Student: Which surface does this antibody Fv cover on its target, the ferredoxin subunit of a bifunctional 3-phenylpropionate/cinnamic acid dioxygenase from Chloroflexota?

Target: MYQKIGHLNDFKNNQIVTYFYDDREILTVKIQDEIFAVDNICSHAEEQLCEGAVIENEIECPRHGARFNLKTGEATEGPALLPIDTFNIKMSDNGDILIES

Starting design: VH: EVQLQQSGAELVKPGASVKLSCTASGFPIYMLQMHWVKQRPEQGLEWIGRIIVANGNKKYDPKFQGKATITADTSSNSAYLQLSSLTSEDTAVYYCSRRMPGAYLDYWGQGTLVTVSA VL: DIQMTQSPSSLSASLGGKVTITCKASQDVRKRVAWYQHKPGKGPRLLIHYASTLAPGIPSRFSGSGSGRDYSFSISNLEPEDIATYYCLQYYNGSTFGGGTKLEIK

Co-folded model of the target and the binder:
Amino acid sequence: MYQKIGHLNDFKNNQIVTYFYDDREILTVKIQDEIFAVDNICSHAEEQLCEGAVIENEIECPRHGARFNLKTGEATEGPALLPIDTFNIKMSDNGDILIES
Amino acid sequence: EVQLQQSGAELVKPGASVKLSCTASGFPIYMLQMHWVKQRPEQGLEWIGRIIVANGNKKYDPKFQGKATITADTSSNSAYLQLSSLTSEDTAVYYCSRRMPGAYLDYWGQGTLVTVSA
Amino acid sequence: DIQMTQSPSSLSASLGGKVTITCKASQDVRKRVAWYQHKPGKGPRLLIHYASTLAPGIPSRFSGSGSGRDYSFSISNLEPEDIATYYCLQYYNGSTFGGGTKLEIK
Repeated sequence: MYQKIGHLNDFKNNQIVTYFYDDREILTVKIQDEIFAVDNICSHAEEQLCEGAVIENEIECPRHGARFNLKTGEATEGPALLPIDTFNIKMSDNGDILIES
Repeated sequence: EVQLQQSGAELVKPGASVKLSCTASGFPIYMLQMHWVKQRPEQGLEWIGRIIVANGNKKYDPKFQGKATITADTSSNSAYLQLSSLTSEDTAVYYCSRRMPGAYLDYWGQGTLVTVSA
Repeated sequence: DIQMTQSPSSLSASLGGKVTITCKASQDVRKRVAWYQHKPGKGPRLLIHYASTLAPGIPSRFSGSGSGRDYSFSISNLEPEDIATYYCLQYYNGSTFGGGTKLEIK
């Protein structure tokens, strides 16, 4: 079951957009024609990942440089050891961004 | 300057309805949540509910289900709280607040006093 | 429904001292806990969010900690302007305020 959280136009000037899904904060990253969605809170330092950097297919936490794979949520570069949650995203024909519940 | 401006005080009769407004300036509400909180002097703070503005999704504390209706309007950059079937228990100050990612209820309106009196 | 049981309901402390307030959630709230200061005639003031993160402009003598169901909040080096009522709030599912703690300076 999918729920709308935003629209492709939200990425017009930004590669990273943070949405609410219920009471959770979802960091979304657009890379070419794909959108990846992960928890906005870094598992290591409790930092907001939306303030970090996208490096290829990874998001780097701004505090200590921990990196996470955007597709799998796996920690790929220390100091983080634990993964972050990921979410399934699809785009509708009219540009709506939908998240699987 | 970030500001949430709420509508003025209300004096209403039992059984009536009232609609309070909260207008944001200095930021758009489209990608935010807008929240409402009730404050009675001896009862503390009570969360009423919130709306996710981008999709209209609403959540209420069970105590306010059926009592409160929260709406938002991106064109006026405003959120609203409607209270129905008013009783003396609804006499309170009502605050609006926003939720941005990475924070929780960081800016608050000045509050609106609703007085329910026969 | 998530309940937040806040203790104590009131505190009396001396200037320059330290106080600690606790909140216990009825279930794991994954550090989605905020702490507020509330003074009469004003809207609440955010002090701490995400259990331990200090809000902008809040002095470091305010602190928070906790995880799972158990959260605490402390004020060190108490000042006269700290006289207020303090609330915890969970924001994991909807929101729920704790019952509040009235702080007095003796």

Tutor: It covers a strand bearing Y19 and F20, and the acidic D22, D23, E25 and E46 nearby. Binder residues are marked HC (heavy chain) or LC (light chain), unmarked ones are the target's, and numbering is sequential along each chain. All structures and binding effects here come from computation, not measurement.

Student: What does HC N55G do? The asparagine hydrogen-bonds to the K4 backbone.

Tutor: The candidate is level with the start in silico. Glycine only grazes K4, so that bond seems dispensable, but the substitution is not kept.

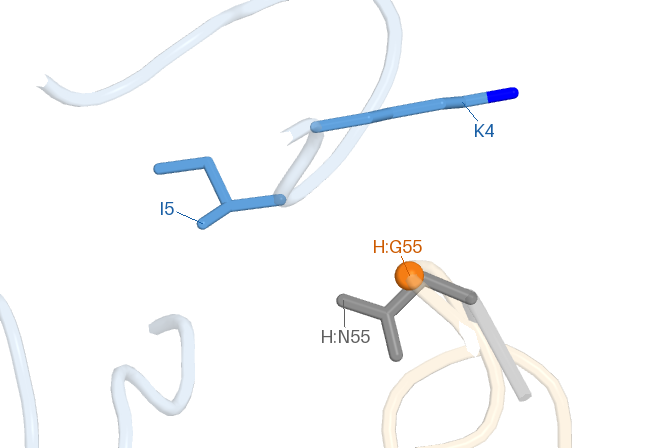
HC N55G near K4 and I5, with the old side chain gray, the new one orange and target residues blue. In every panel, a dashed line is a polar contact in that particular model; the text counts only contacts that most of the models share.

Student: And HC K59N + HC P101Q? The lysine forms salt bridges with D22 and D23, and the proline rests on T18 and F20.

Tutor: This pair underperforms in silico. Glutamine keeps the proline's contacts and adds E25 and a hydrogen bond to the Y19 backbone. However, asparagine hardly reaches D23, and HC R50 loses its bridge to D22. Weaker charge pairing may be responsible, though neither substitution is isolated.

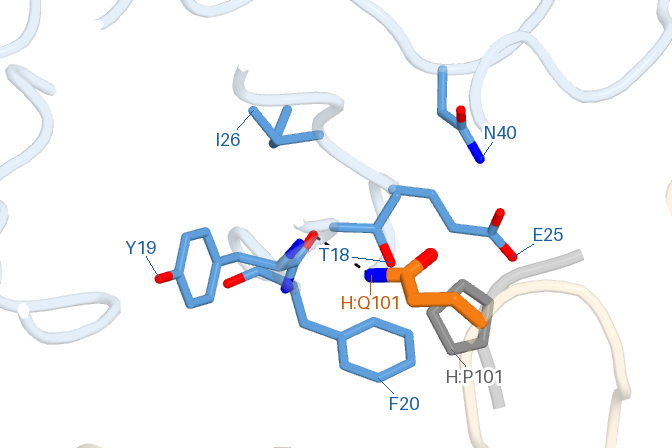
HC P101Q with T18, Y19, F20 and E25.

Student: What about HC Y30F + LC Y91I, where the tyrosines just brush D10 and D23, respectively?

Tutor: By the model, it is less likely to bind. Phenylalanine skims K4 and isoleucine skims D23. LC R30 and LC R32 settle against I41, while LC D28 approaches E46. Those like charges may repel, but the blame cannot be assigned to either substitution.

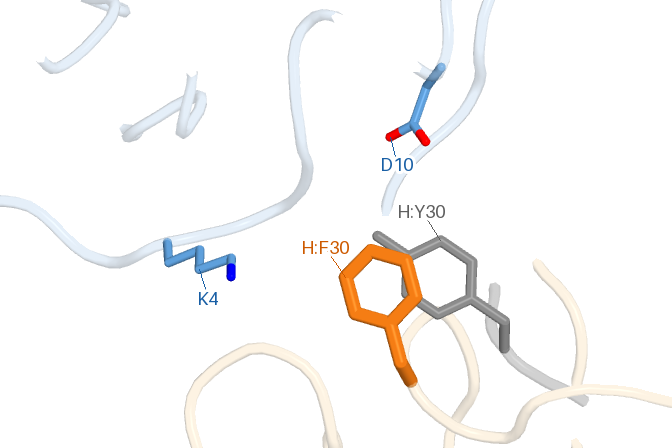
HC Y30F with K4 and D10.

Student: How does HC I52M + LC Y92R fare? The isoleucine lies against F20 and D22, and the tyrosine grazes D23.

Tutor: It underperforms badly in silico. No reliable pose emerges, so there are no contacts to explain why.

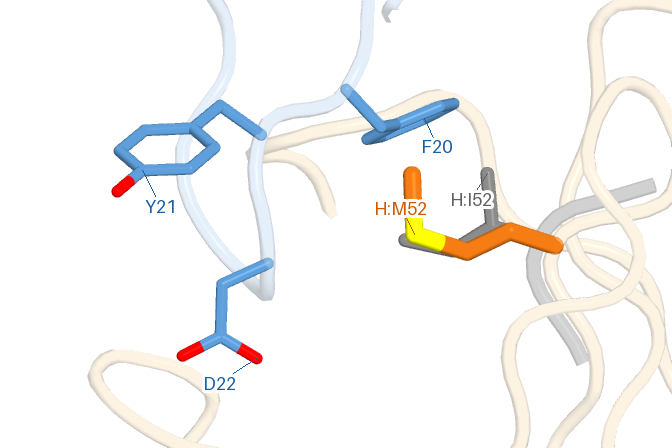
HC I52M laid onto the earlier design's pose, with F20, Y21 and D22.

Student: What happens with HC R99Y? The arginine leans on F20, hydrogen-bonds to the D23 backbone and forms a salt bridge with E25.

Tutor: Binding becomes less likely, by the model. Tyrosine lies against F20 and E25 and hydrogen-bonds to the latter, but the salt bridge and backbone bond are gone. A neutral ring probably suits this acidic patch less well.

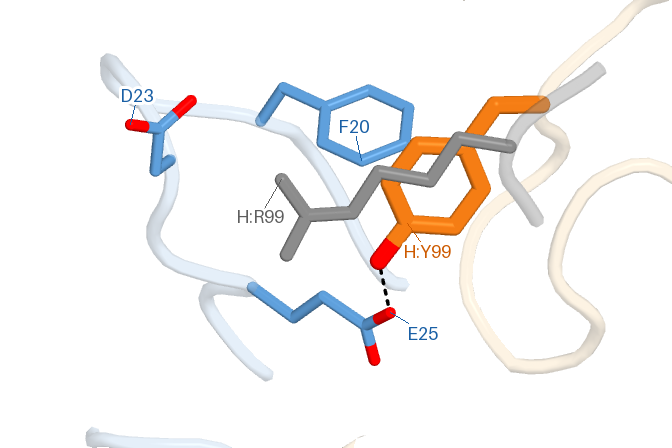
HC R99Y with F20, D23 and E25.

Student: And HC R99K + HC G102L? That replaces the same arginine, plus a glycine whose backbone hydrogen-bonds to E25 and Q48.

Tutor: This candidate is far less likely to bind, by the model, and has no dependable pose. Lysine keeps the charge but offers fewer hydrogen-bond donors, and leucine might crowd the loop. Either could be responsible.

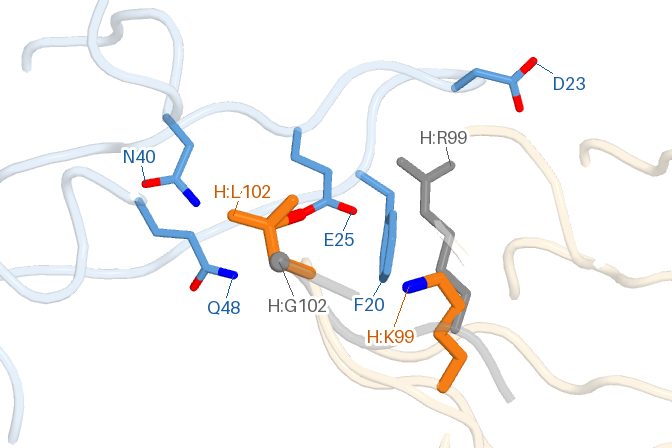
HC R99K + HC G102L with F20, D23, E25 and Q48.

Student: What of HC Q33L? The glutamine sits against F20 and hydrogen-bonds to the D22 backbone.

Tutor: It underperforms in silico. Leucine still meets F20 but cannot make that bond, and HC R50 and HC K59 lose their bridges to D22. The amide plausibly helps position this target loop.

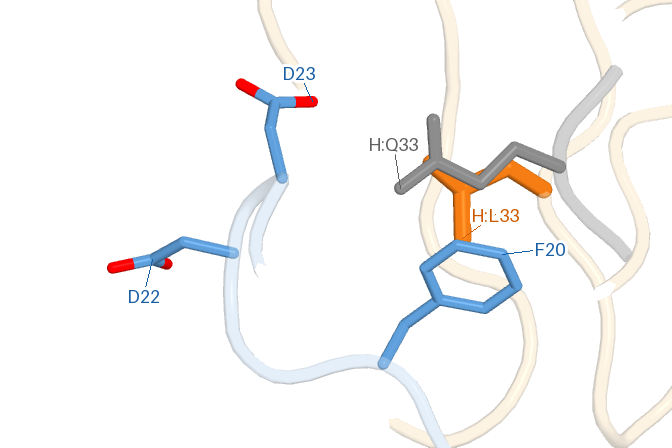
HC Q33L with F20, D22 and D23.

Student: And HC Y30D, replacing the tyrosine that brushes D10?

Tutor: By the model, binding is much less likely, and the pose is too uncertain to read. Aspartate might be repelled by D10, or the tyrosine might support its own loop.

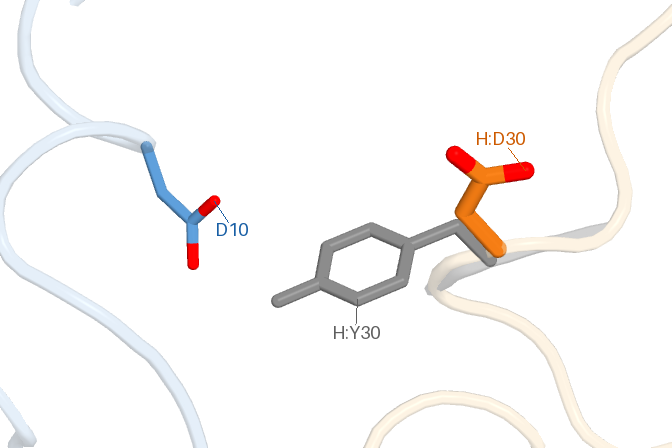
HC Y30D laid onto the earlier design's pose, with D10.

Student: What does LC K31R do? The lysine lies against E46 and forms a salt bridge with it.

Tutor: Little changes in silico, so the start remains the best design so far. Arginine scarcely reaches E46, while HC M31 gains contact with V17. That bridge may not be essential.

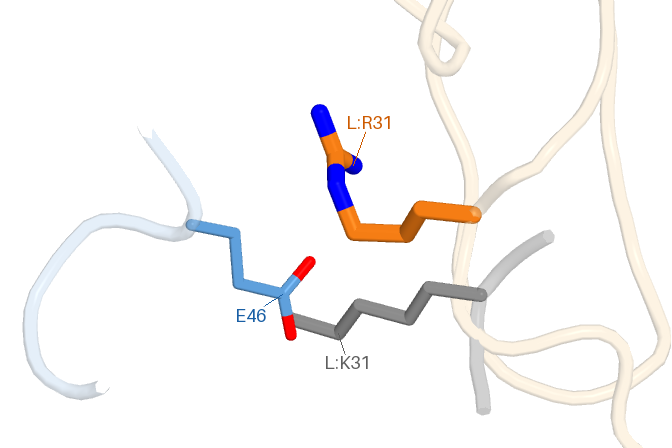
LC K31R with E46.

Student: How about HC I52N, replacing the isoleucine against F20 and D22?

Tutor: It outperforms the start in silico and becomes the best design so far. Asparagine hydrogen-bonds to the D22 backbone and HC Q33 gains a bond to D23, although HC R50 and HC K59 lose their bridges to D22. A compact amide seems to suit this loop better than a hydrophobic side chain. Evidently, losing those bridges need not hurt.

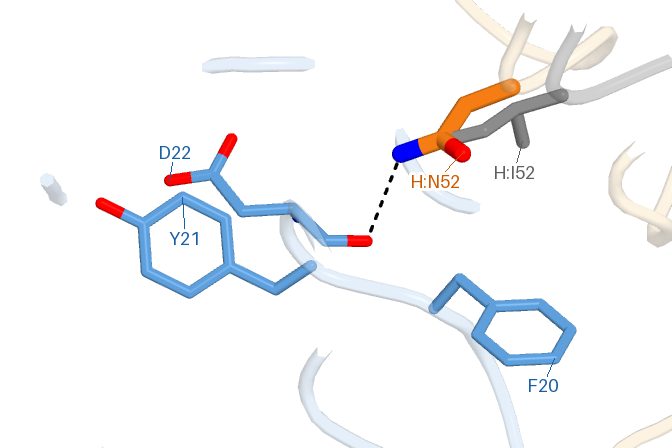
HC I52N with F20, Y21 and D22.

Student: What if HC A54V + HC P101V is added? The alanine touches I5, and the proline rests on T18 and F20.

Tutor: The result is more likely to bind, by the model, and both substitutions carry forward. HC V54 stays on I5, while HC V101 spans T18, Y19, F20 and E25. LC Y50 gains contact with E46, giving up Q48 and a hydrogen bond to E25. Fuller hydrophobic packing may explain the gain, but neither valine can be credited alone.

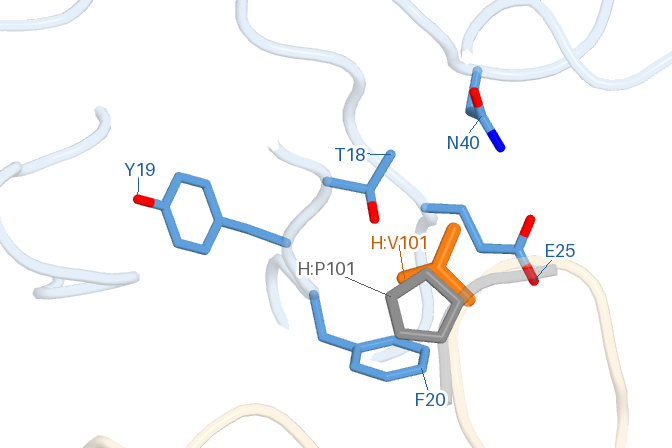
HC P101V with T18, Y19, F20 and E25.

Student: And HC V53P, at a valine with no lasting target contact?

Tutor: It ties with the best design so far in silico and is set aside. Proline also stays clear of the target. HC N57 gains a hydrogen bond to D22, perhaps offsetting the loss of HC R99's bond to the D23 backbone and of LC packing on I41 and E46.

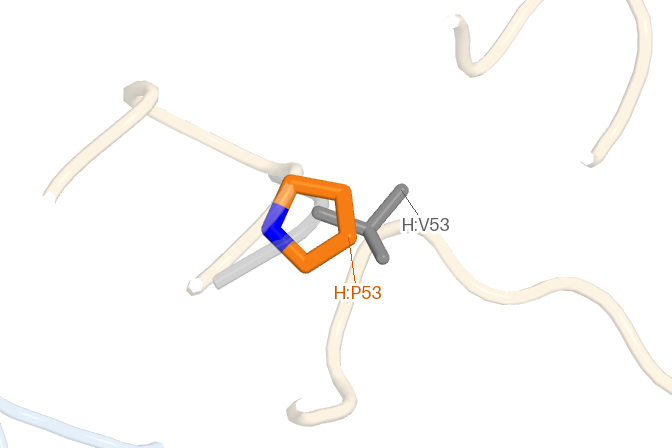
HC V53P, with no target residue close enough to draw.

Student: What about HC V53P + LC Y92Q, changing that valine and the tyrosine that grazes D23?

Tutor: By the model, it is about as likely to bind, and is not kept. Neither new residue holds a contact. The same HC N57 bond appears and the same HC R99 bond disappears, while LC Y50 bonds to the E46 backbone. These shifts may roughly cancel.

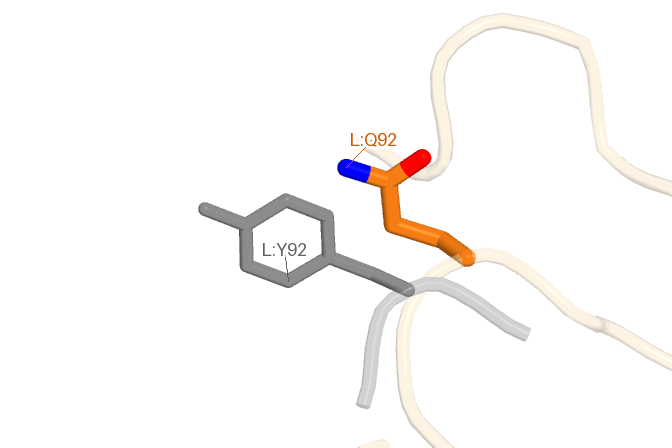
LC Y92Q, with no target residue near enough to show.

Student: And HC M100E? The methionine lightly touches F20 and E25.

Tutor: The candidate holds even in silico and is left behind. Glutamate only skims F20, HC N55 comes against Q3, and HC R99 loses its D23 backbone bond. The charge is probably tolerated because it hardly engages the target.

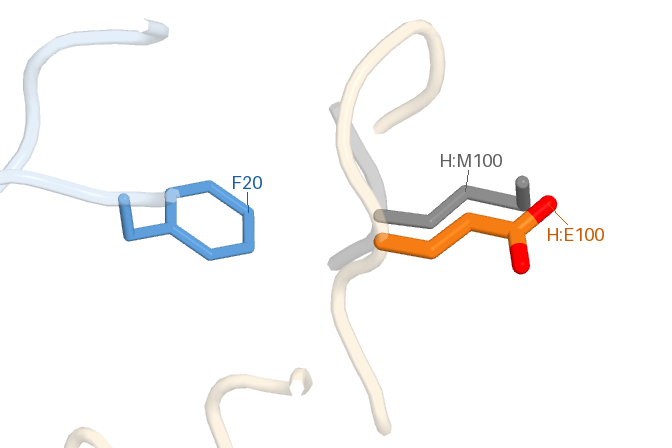
HC M100E with F20.

Student: What does HC K58T do, where the lysine has no stable target contact?

Tutor: It leaves binding about as likely, by the model, and is not adopted. Threonine makes no lasting contact either, suggesting a position outside the interface.

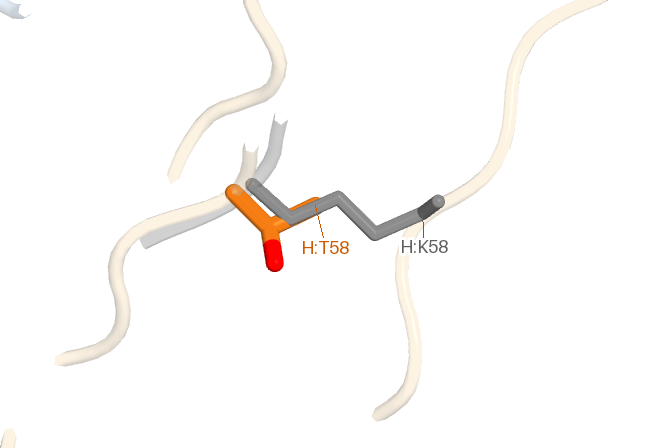
HC K58T, with no target residue within drawing range.

Student: And LC Y92Q alone, replacing the tyrosine that grazes D23?

Tutor: There is no real difference in silico, so the tyrosine stays. Glutamine holds no target contact, and the old one apparently contributes little.

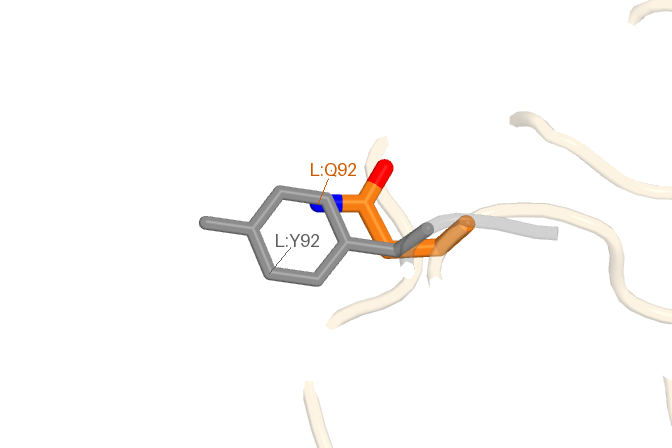
LC Y92Q, with no target residue close enough to appear.

Student: Which design is best overall?

Tutor: The one carrying HC I52N + HC A54V + HC P101V. It outperforms the start in silico, with a moderately confident predicted interface.

Final design: VH: EVQLQQSGAELVKPGASVKLSCTASGFPIYMLQMHWVKQRPEQGLEWIGRINVVNGNKKYDPKFQGKATITADTSSNSAYLQLSSLTSEDTAVYYCSRRMVGAYLDYWGQGTLVTVSA VL: DIQMTQSPSSLSASLGGKVTITCKASQDVRKRVAWYQHKPGKGPRLLIHYASTLAPGIPSRFSGSGSGRDYSFSISNLEPEDIATYYCLQYYNGSTFGGGTKLEIK

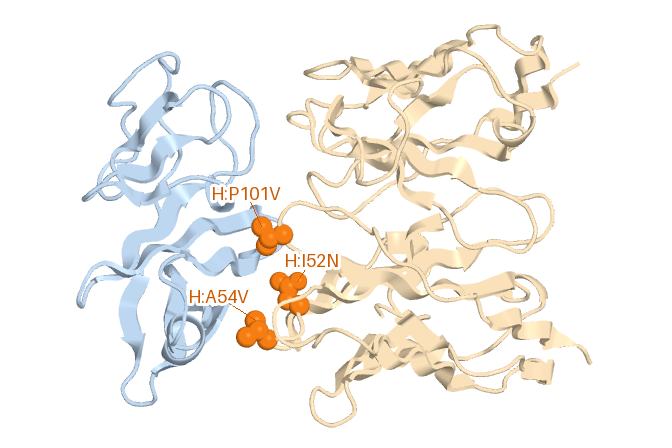
The whole final complex, with the target pale blue, the binder pale orange and side chains that differ from the start as orange spheres.

Student: So what does this target want from a binder?

Tutor: The predictions favor amides at HC 33 and HC 52 that hydrogen-bond to the D22 backbone, and arginine at HC 99 against F20 and E25. They favor valines at HC 54 and HC 101, as a pair, covering I5 and the strand around F20. The best design also keeps HC R50 and HC K59 paired with D23, the HC G102 backbone bonded to E25 and Q48, and LC Y50 against I41 and E46.

They disfavor leucine at HC 33, tyrosine at HC 99 and aspartate at HC 30. Replacing HC K59 or HC G102 also looks risky, though each is changed only alongside another substitution.